User: The target is a DinB family protein from a Saprospiraceae bacterium.

Target sequence: MHEKDQIIALLKNTVDGSPWYGKSISNTLRDVPIGKALLRLGGSYNIVELVHHMLAWRRYGIRILETGQHEEVPEHINFPTIEVMMMEEWDELILAFKETQEKLIETIEKNQRDLNASPDNKPYTYSQILRGVIHHDIYHTGQINLLTKFL

Starting nanobody, numbered sequentially along the chain: QVQLVESGGGLVQAGGSLRLSCAASRRIDSYLPVAWFRQAPGKEREFVAKIGVSGSSTTYGDSVKGRFTISRDKGKNTVYLQMDSLKPEDTAVYYCAASELVYPLEYPEDYDYWGQGTQVTVSS

Predicted starting complex, target first:
């Protein structure tokens, strides 16, 4: 099995499958209404902010694979402060996240870059970046699931 | 970096129609909210319309409601502004812009990427 096929299988399982370690991202988000998504546990990020943060880094993965160039993720995109959001805007955010899954898989499928090469003189490979996106998604999905238990 | 390119501007008589296009250089850009702004000589940049990621969430400035329609074609990474019943007051440079925020407001400061603009001139 090619490495890109392994990465795609992990992306599919993490987002829409039945991962052995917990809920998929889609199942996690389906159970969260906007009223809960805006609440905070102490000084935490809320769920809306975490989803936007995950989206930003998935977009980073797409862009760096497409261009080979590192682009900074600006702070207002990386860690936005979101205190107010309408239900329709929450639905749009979830849709944007779901559509990055489709785009990321297509970008990996069409990719002609050597995944063991490094972008833009960085000390990490495309493989490490893409697997890092998966790890990052799992990390924050765990935070979201914990928040939903206490909120 | 995302590049946006406007097209479809030109000279048209009052009462006529034009369709502007905003094409994005990368596929991910079809999943960003997009807005049109315009700037007439001697005036501040004015919000015209915005469209959300899904294409179903649209907002219009008061001066263009009922005459302009924003839409998107995700297959072509393109957002359109259909301008009907054009008036001389619609004469301006029209800019498209995209935002990394999912629900940017109607102010230029919420948009991260900008096109170079296309001139629309409506003669009486």
């Amino acid at each position: 099995m090619h490495e890109k096929d392994q990465i795609i299988a992990l992306l599919k399982n993490t987002v829409d499958g039945s991962p052995w370690y917990g809920k998929s991202i889609s199942n996690t988000l389906r159970d969260v209404p906007i009223g809960k998504a805006l609440l905070r546990l102490g000084g935490s990020y809320n769920i809306v902010e975490l989803v936007h943060h995950m989206l930003a880094w998935r977009r980073y993965g797409i862009r760096i694979l497409e261009t080979g160039q590192h682009e900074e993720v600006p702070e207002h995109i990386n860690f936005p402060t979101i205190e107010v959001m309408m239900m329709e805007e929450w639905d749009e955010l979830i849709l944007a996240f779901k559509e990055t899954q489709e785009k990321l898989i297509e970008t990996i499928e069409k990719n002609q870059r050597d995944l063991n090469a490094s972008p833009d003189n960085k000390p990490y490979t495309y493989s490490q970046i893409l697997r890092g996106v998966i790890h990052h998604d799992i990390y924050h999905t765990g935070q979201i699931n914990l928040l939903t238990k206490f909120l | 970096q995302v590049q946006l390119v406007e097209s479809g501007g030109g000279l048209v008589q009052a009462g006529g129609s034009l369709r502007l296009s905003c094409a994005a250089s990368r596929r991910i850009d079809s999943y960003l909210p997009v807005a049109w702004f315009r700037q007439a000589p001697g005036k501040e940049r004015e919000f015209v319309a915005k469209i959300g990621v899904s294409g179903s969430s649209t907002t219009y400035g008061d001066s263009v409601k009922g005459r302009f329609t924003i839409s998107r074609d995700k297959g072509k990474n393109t957002v359109y502004l259909q301008m009907d019943s054009l008036k001389p007051e619609d004469t301006a440079v029209y800019y498209c812009a995209a935002s990394e925020l999912v629900y940017p407001l109607e102010y230029p400061e919420d948009y991260d990427y900008w096109g170079q603009g296309t001139q629309v001139t409506v003669s009486s």

Expert: All structures and binding outcomes discussed here are computed, not measured.

User: What does Y31E/D112S do to the nanobody?

Expert: Predicted affinity is lower. The design trades an aromatic ring in CDR1 for an acid and removes an acid from CDR3. Neither it nor the starting nanobody is placed reliably on the target, so contacts cannot explain the drop. The starting sequence remains the baseline.

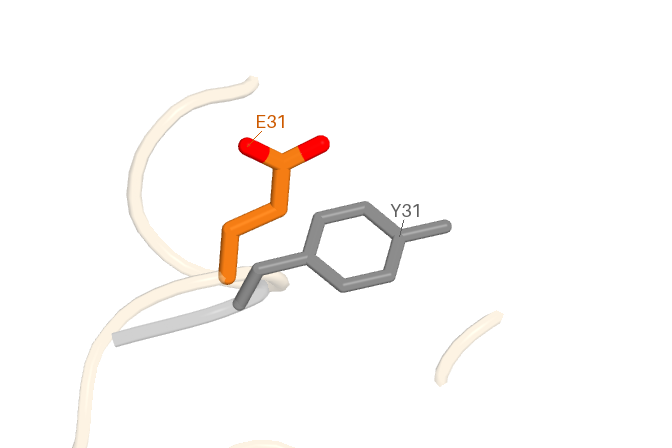
Y31E, with the old binder overlaid on the new pose and no target residue near enough to draw; close-ups show old side chains in gray, new ones in orange and target residues in blue. These views use one predicted model apiece and draw its polar contacts as dashes; some don't hold up in repeat predictions, and the text doesn't count them.

User: How about Y31H/Y103D?

Expert: This pair is predicted to be deleterious. Tyrosines in CDR1 and CDR3 give way to smaller, more polar residues, and the binding position stays uncertain.

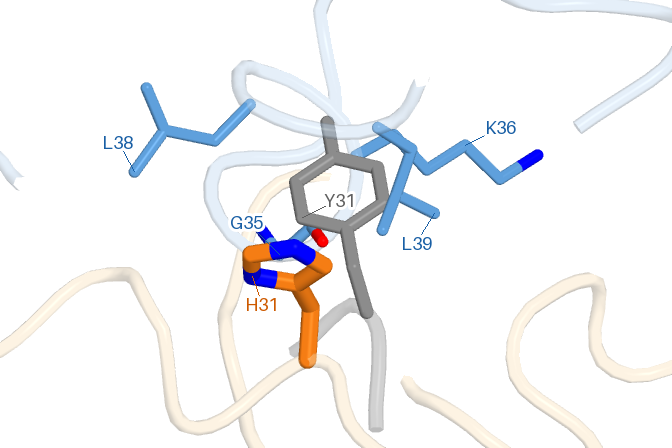
Y31H near target G35, K36, L38 and L39, with the old binder overlaid on the new pose.

User: And Y31W/E100I?

Expert: Predicted affinity falls below the baseline again. A larger ring in CDR1 and an isoleucine for a CDR3 acid make the loops more hydrophobic, but no dependable interface emerges.

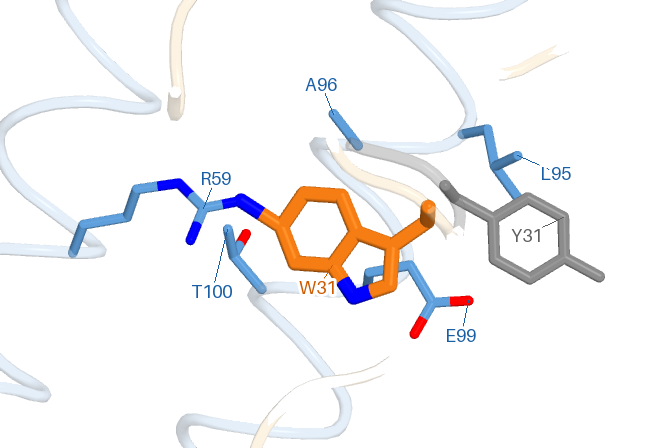
Y31W near target R59, L95, A96, E99 and T100, with the old binder overlaid on the new pose.

User: What happens with E100Q/Y113E?

Expert: The design has lower predicted affinity. It neutralizes one CDR3 acid and introduces another in place of a tyrosine. The modelled complex is too uncertain to say which matters.

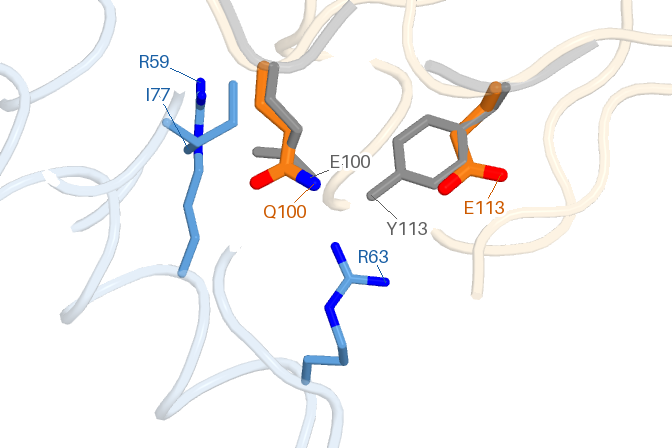
E100Q/Y113E with target R59, R63 and I77.

User: What about R26L/Y113D?

Expert: That is predicted to be neutral. Where the baseline has no reliable contacts, L26 in CDR1 just grazes target E66, and D113 in CDR3 makes no consistent contact. Neither replacement is carried forward.

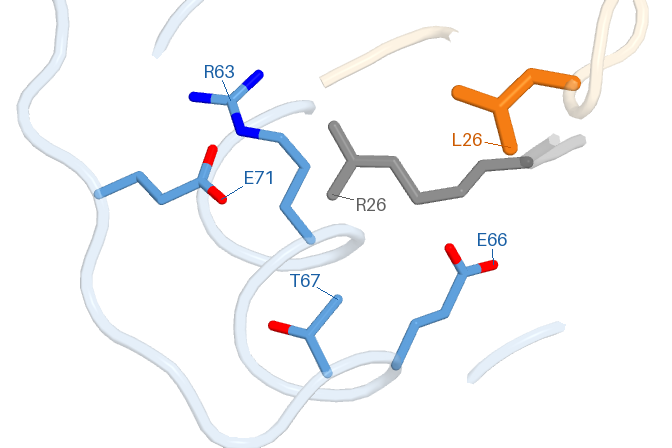
R26L with target R63, E66, T67 and E71.

User: How does V102Q fare alone?

Expert: It is predicted to be deleterious. A small hydrophobic side chain in CDR3 becomes a longer, polar one. This may mean the position prefers a nonpolar residue, though there is no trustworthy pose to confirm it.

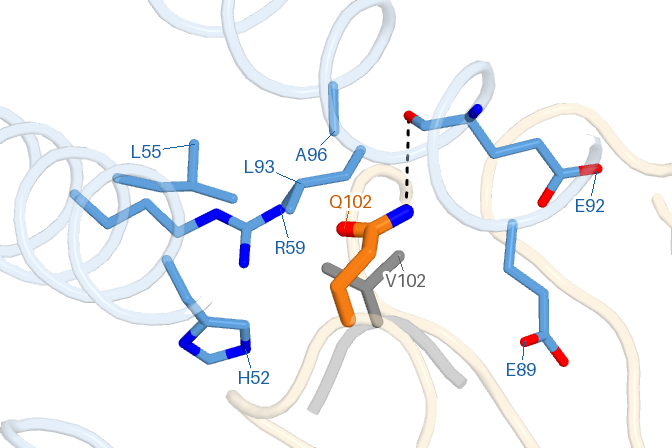
V102Q with target H52, L55, R59, E89, E92, L93 and A96.

User: And S56G/V102L?

Expert: Predicted affinity is lower here too. Glycine allows CDR2 more flexibility, while leucine keeps binder position 102 hydrophobic but changes its shape. The placement remains unresolved, so the cause is unclear.

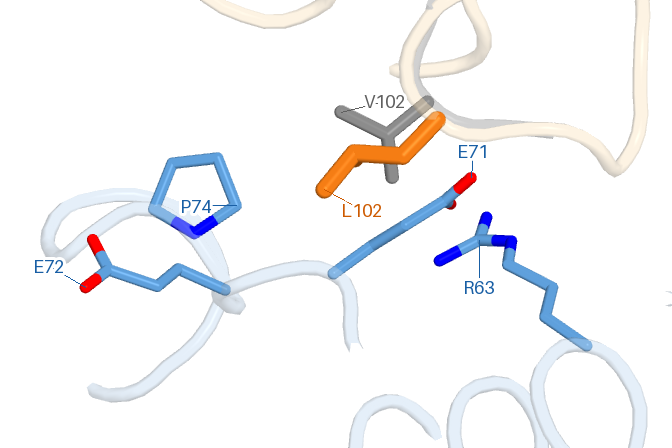
V102L near target R63, E71, E72 and P74, with the old binder overlaid on the new pose.

User: What does V53P/L101N do?

Expert: The combination is predicted to be deleterious. Proline restricts the CDR2 backbone, and asparagine replaces a hydrophobic CDR3 residue. With no settled pose before or after, neither can be singled out.

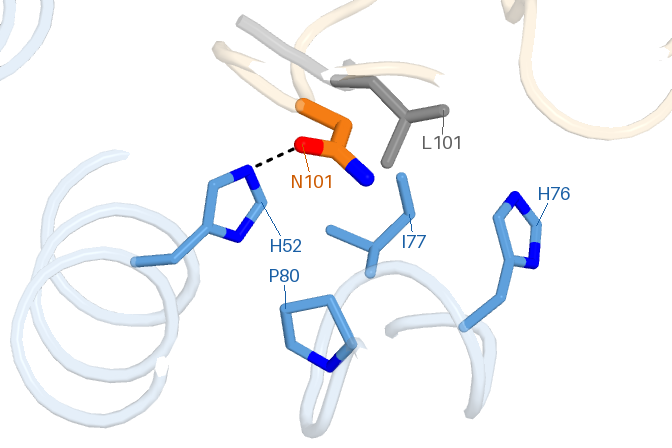
L101N with target H52, H76, I77 and P80.

User: What about V53I/S57L?

Expert: Predicted affinity is much higher, and this design becomes the baseline. A defined interface now appears, with both CDR2 replacements against a target helix. The backbone of I53 hydrogen-bonds to target E92, and L57 rests against target E88, E89 and E92. Glutamates have nonpolar stretches behind their charged tips, which a leucine can plausibly cover better than a serine. Since the replacements arrive together, their shares are unknown.

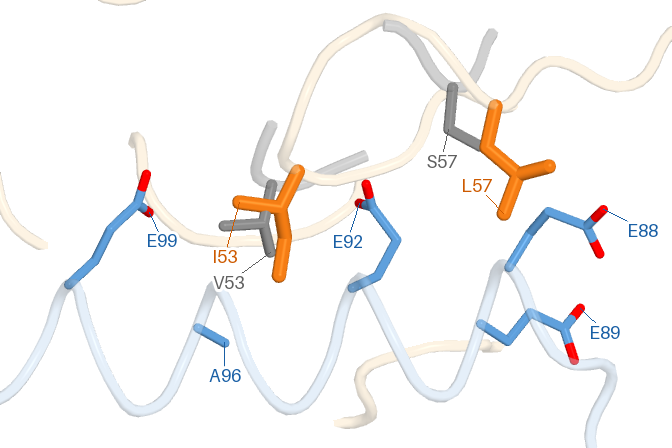
V53I/S57L with target E88, E89, E92, A96 and E99.

User: From that baseline, what does S54D/Y103W do?

Expert: It is predicted to be strongly deleterious, and the pose becomes unreliable. In the baseline, S54 in CDR2 hydrogen-bonds to target E92 through both backbone and side chain, while Y103 in CDR3 lies against target I82, M85 and E89. Aspartate would put a negative charge beside E92, and tryptophan may be too bulky for the tyrosine's site. Either could be responsible.

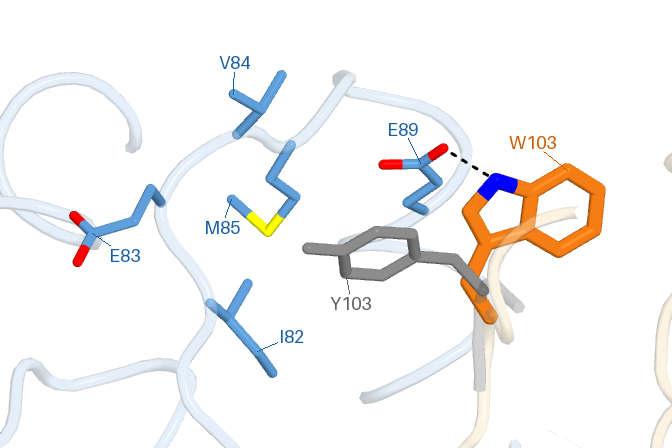
Y103W with target I82, E83, V84, M85 and E89.

User: And S30T/Y103R?

Expert: This design has much higher predicted affinity and takes over as the baseline. S30 in CDR1 has no consistent contact, whereas T30 hydrogen-bonds to target R59 and sits against target T100 and K103. Threonine keeps the hydroxyl and adds a methyl group, which suits both roles. Binder R103 retains the tyrosine's contact with target I82 but gives up M85 and E89. Its charge may suit this acidic region, though no salt bridge is seen.

Elsewhere, binder I53 gains target L95, and binder L101 gains target H52 and P80. Binder I28 leaves target I62, while binder R27 loses both a salt bridge to target E106 and an unfavorable approach to target K103. The gain may therefore reflect a broader adjustment of the fit.

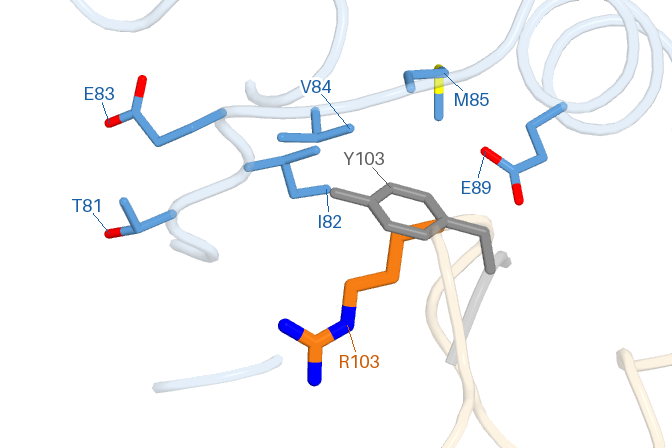
Y103R with target T81, I82, E83, V84, M85 and E89.

User: How does L57K/D112T compare?

Expert: Predicted affinity is far lower, and the design has no dependable placement. In the baseline, L57 lies against target E88, and D112 in CDR3 hydrogen-bonds to target H76. Lysine might seem a natural partner for the glutamates, but it is more flexible and less hydrophobic than leucine, and threonine may fail to hold the histidine. The two effects cannot be separated.

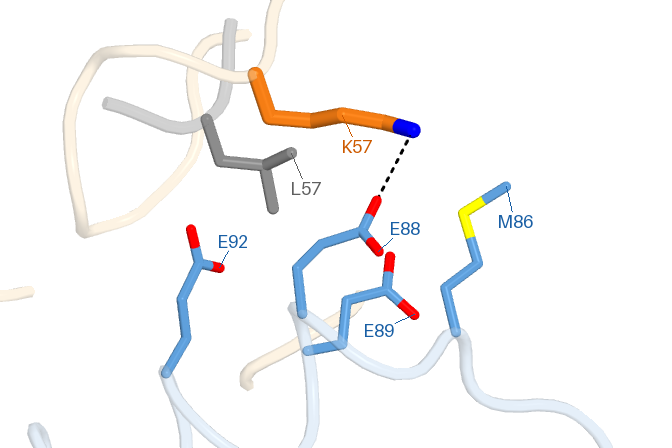
L57K with target M86, E88, E89 and E92.

User: What about Y31P/V102I?

Expert: The pair is predicted to be beneficial and joins the baseline. P31 touches target E99, as the tyrosine does. I102 keeps the valine's backbone hydrogen bond to target H52 and its contacts with target E89, E92 and L93. With the partners unchanged, contacts explain little, but proline may steady CDR1 and isoleucine may fill its site more fully.

Nearby, binder D29 gains target I62 and binder I53 settles against target E92. Against that, framework K74 loses its salt bridge to target E99, and binder R27 again approaches the like-charged target K103.

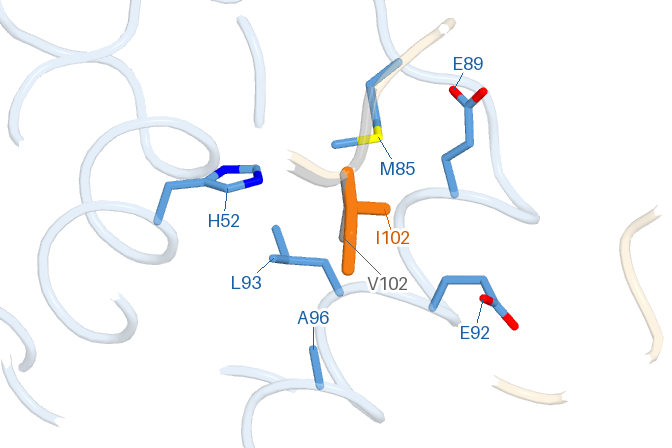
V102I with target H52, M85, E89, E92, L93 and A96.

User: What does D29V do by itself?

Expert: It raises predicted affinity, giving a new baseline. D29 in CDR1 touches target I62 and R63 and forms a salt bridge with R63, but also sits close to the negative charge of target E66. V29 gives up the bridge, avoids that repulsion and nestles against target R59, I62 and R63. An isoleucine flanked by arginine stems apparently suits a small hydrophobic residue better than an acid. Binder R27 also moves away from target K103 and forms a salt bridge with target E71, which may contribute.

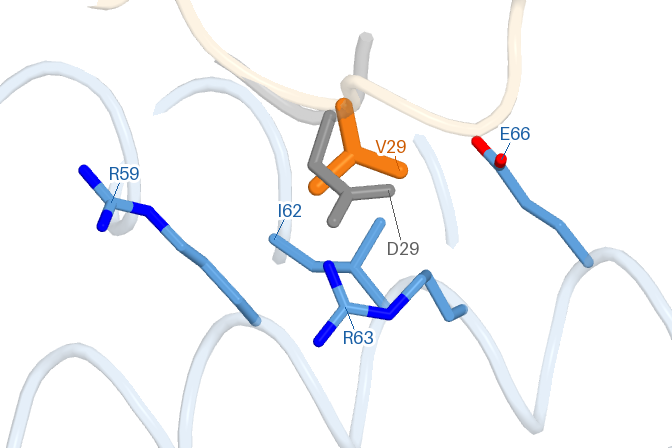
D29V with target R59, I62, R63 and E66.

User: And P31Q/P104R?

Expert: That design is predicted to be strongly deleterious, so the baseline stands. Q31 keeps the contact with target E99 and adds a hydrogen bond to its backbone, and binder K74 regains its bridge to E99. However, binder V29 loses target R59 and I62, and binder R27 loses its bridge to target E71, suggesting that CDR1 shifts. In CDR3, P104 fits against target V84 and E89, whereas R104 only brushes E89. Either replacement could contribute to the drop.

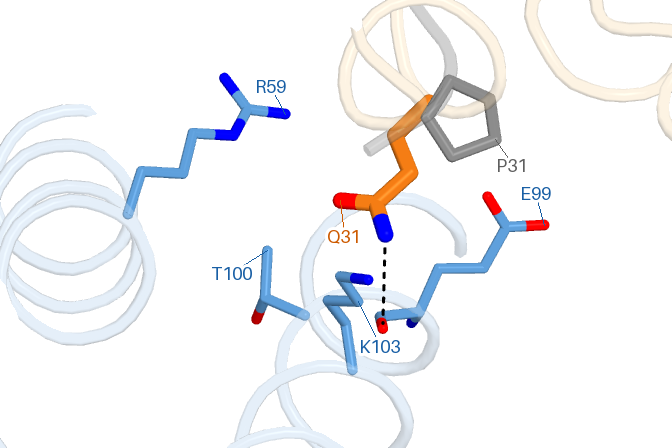
P31Q with target R59, E99, T100 and K103.

User: What happens with P31L/I53T?

Expert: Predicted affinity is again much lower. L31 still touches target E99 but lacks proline's backbone restraint. T53 keeps the backbone hydrogen bond to target E92 and loses the isoleucine's contacts with target L95 and A96, a nonpolar patch that probably suits a hydroxyl poorly. Binder E100 also loses its salt bridge to target R59, and a new contact between binder D112 and target I77 evidently does not compensate.

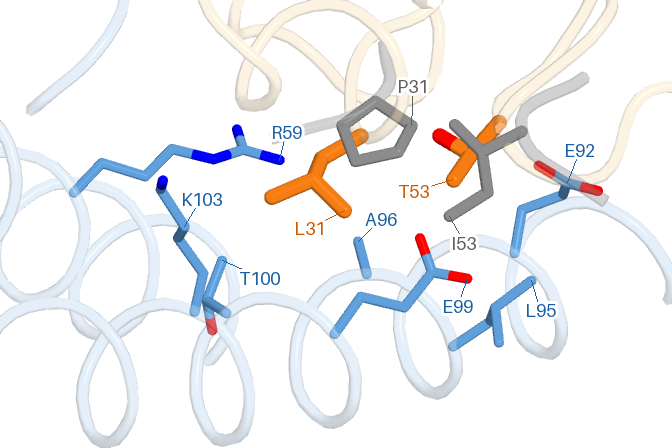
P31L/I53T with target R59, E92, L95, A96, E99, T100 and K103.

User: How about I53V/P104R?

Expert: This is predicted to be neutral, leaving the baseline unchanged. V53 holds the backbone hydrogen bond to target E92 and the contact with L95, losing A96. R104 only skims target V84 and E89, and binder R103 loses target I82. Unless the replacements offset each other, both are tolerated, which points to Q31 as the likelier problem in P31Q/P104R.

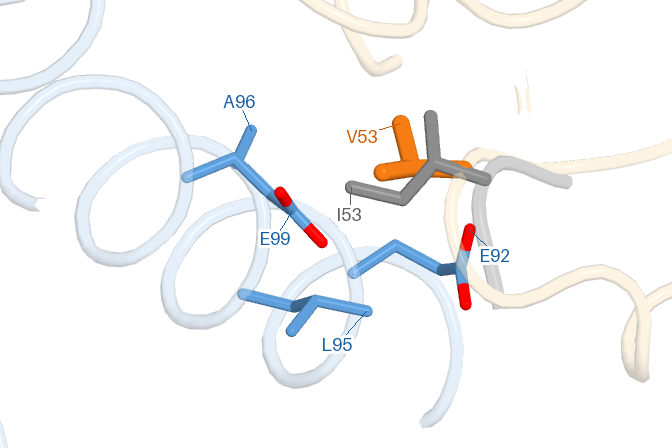
I53V with target E92, L95, A96 and E99.

User: And P31F alone?

Expert: Predicted affinity is far lower. F31 keeps target E99, reaches target K103 and makes a backbone hydrogen bond to target R59. Binder I28 also gains R59, and binder K74 bridges to E99. But, as with glutamine, binder V29 loses target R59 and I62, and binder R27 loses its bridge to target E71, here returning toward target K103. Proline's value therefore seems to lie in shaping CDR1 so that its neighbors fit.

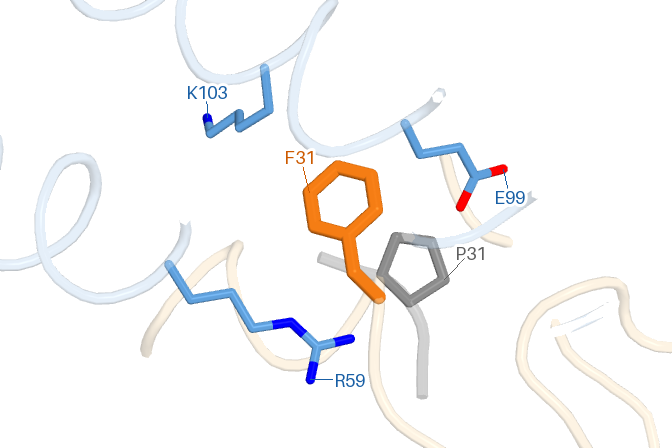
P31F with target R59, E99 and K103.

User: Which design is best overall, and what does this target want from a binder?

Expert: The best is the baseline carrying D29V/S30T/Y31P/V53I/S57L/V102I/Y103R. Its predicted affinity is far higher than that of the start, and its interface is modelled with confidence.

Final sequence: QVQLVESGGGLVQAGGSLRLSCAASRRIVTPLPVAWFRQAPGKEREFVAKIGISGSLTTYGDSVKGRFTISRDKGKNTVYLQMDSLKPEDTAVYYCAASELIRPLEYPEDYDYWGQGTQVTVSS

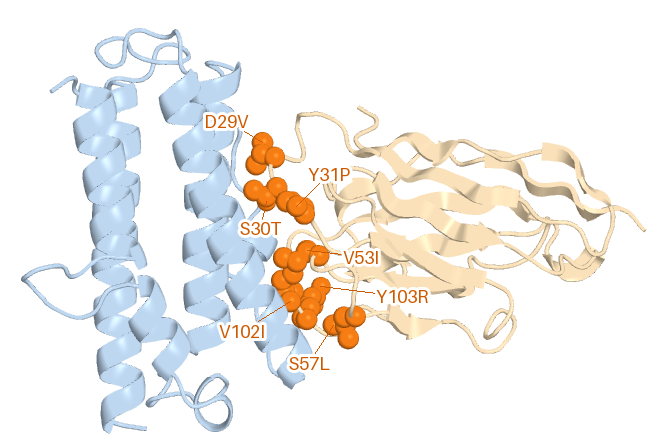
The final complex, with the target in pale blue, the binder in pale orange and side chains that differ from the start as orange spheres.

The predictions favor compact hydrophobic side chains against the target's helices, supported by well-placed polar contacts. In CDR1, that means valine at 29 against target R59, I62 and R63, threonine at 30 bonding to R59, and proline at 31 beside target E99. Binder R27 pairs with target E71, and framework K76 with E99.

In CDR2, they favor isoleucine or possibly valine at 53 by target L95, serine at 54 bonding to target E92, and leucine at 57 across target E88 and E92.

In CDR3, the favored design has E100 bridging to target R59 and R63, L101 against target H52 and P80, and I102 against target E89, E92 and L93, with its backbone bonded to H52. Binder R103 touches target I82, and binder D112 hydrogen-bonds to target H76. Position 104 appears more forgiving.

The predictions disfavor an acid at binder position 29 and phenylalanine in place of P31, and probably glutamine or leucine there too. D54, T53, K57, W103 and T112 in the binder also warrant caution, although each appears only alongside another replacement. Overall, an extra hydrogen bond or salt bridge seems to be worth less than keeping the loops closely fitted to the target.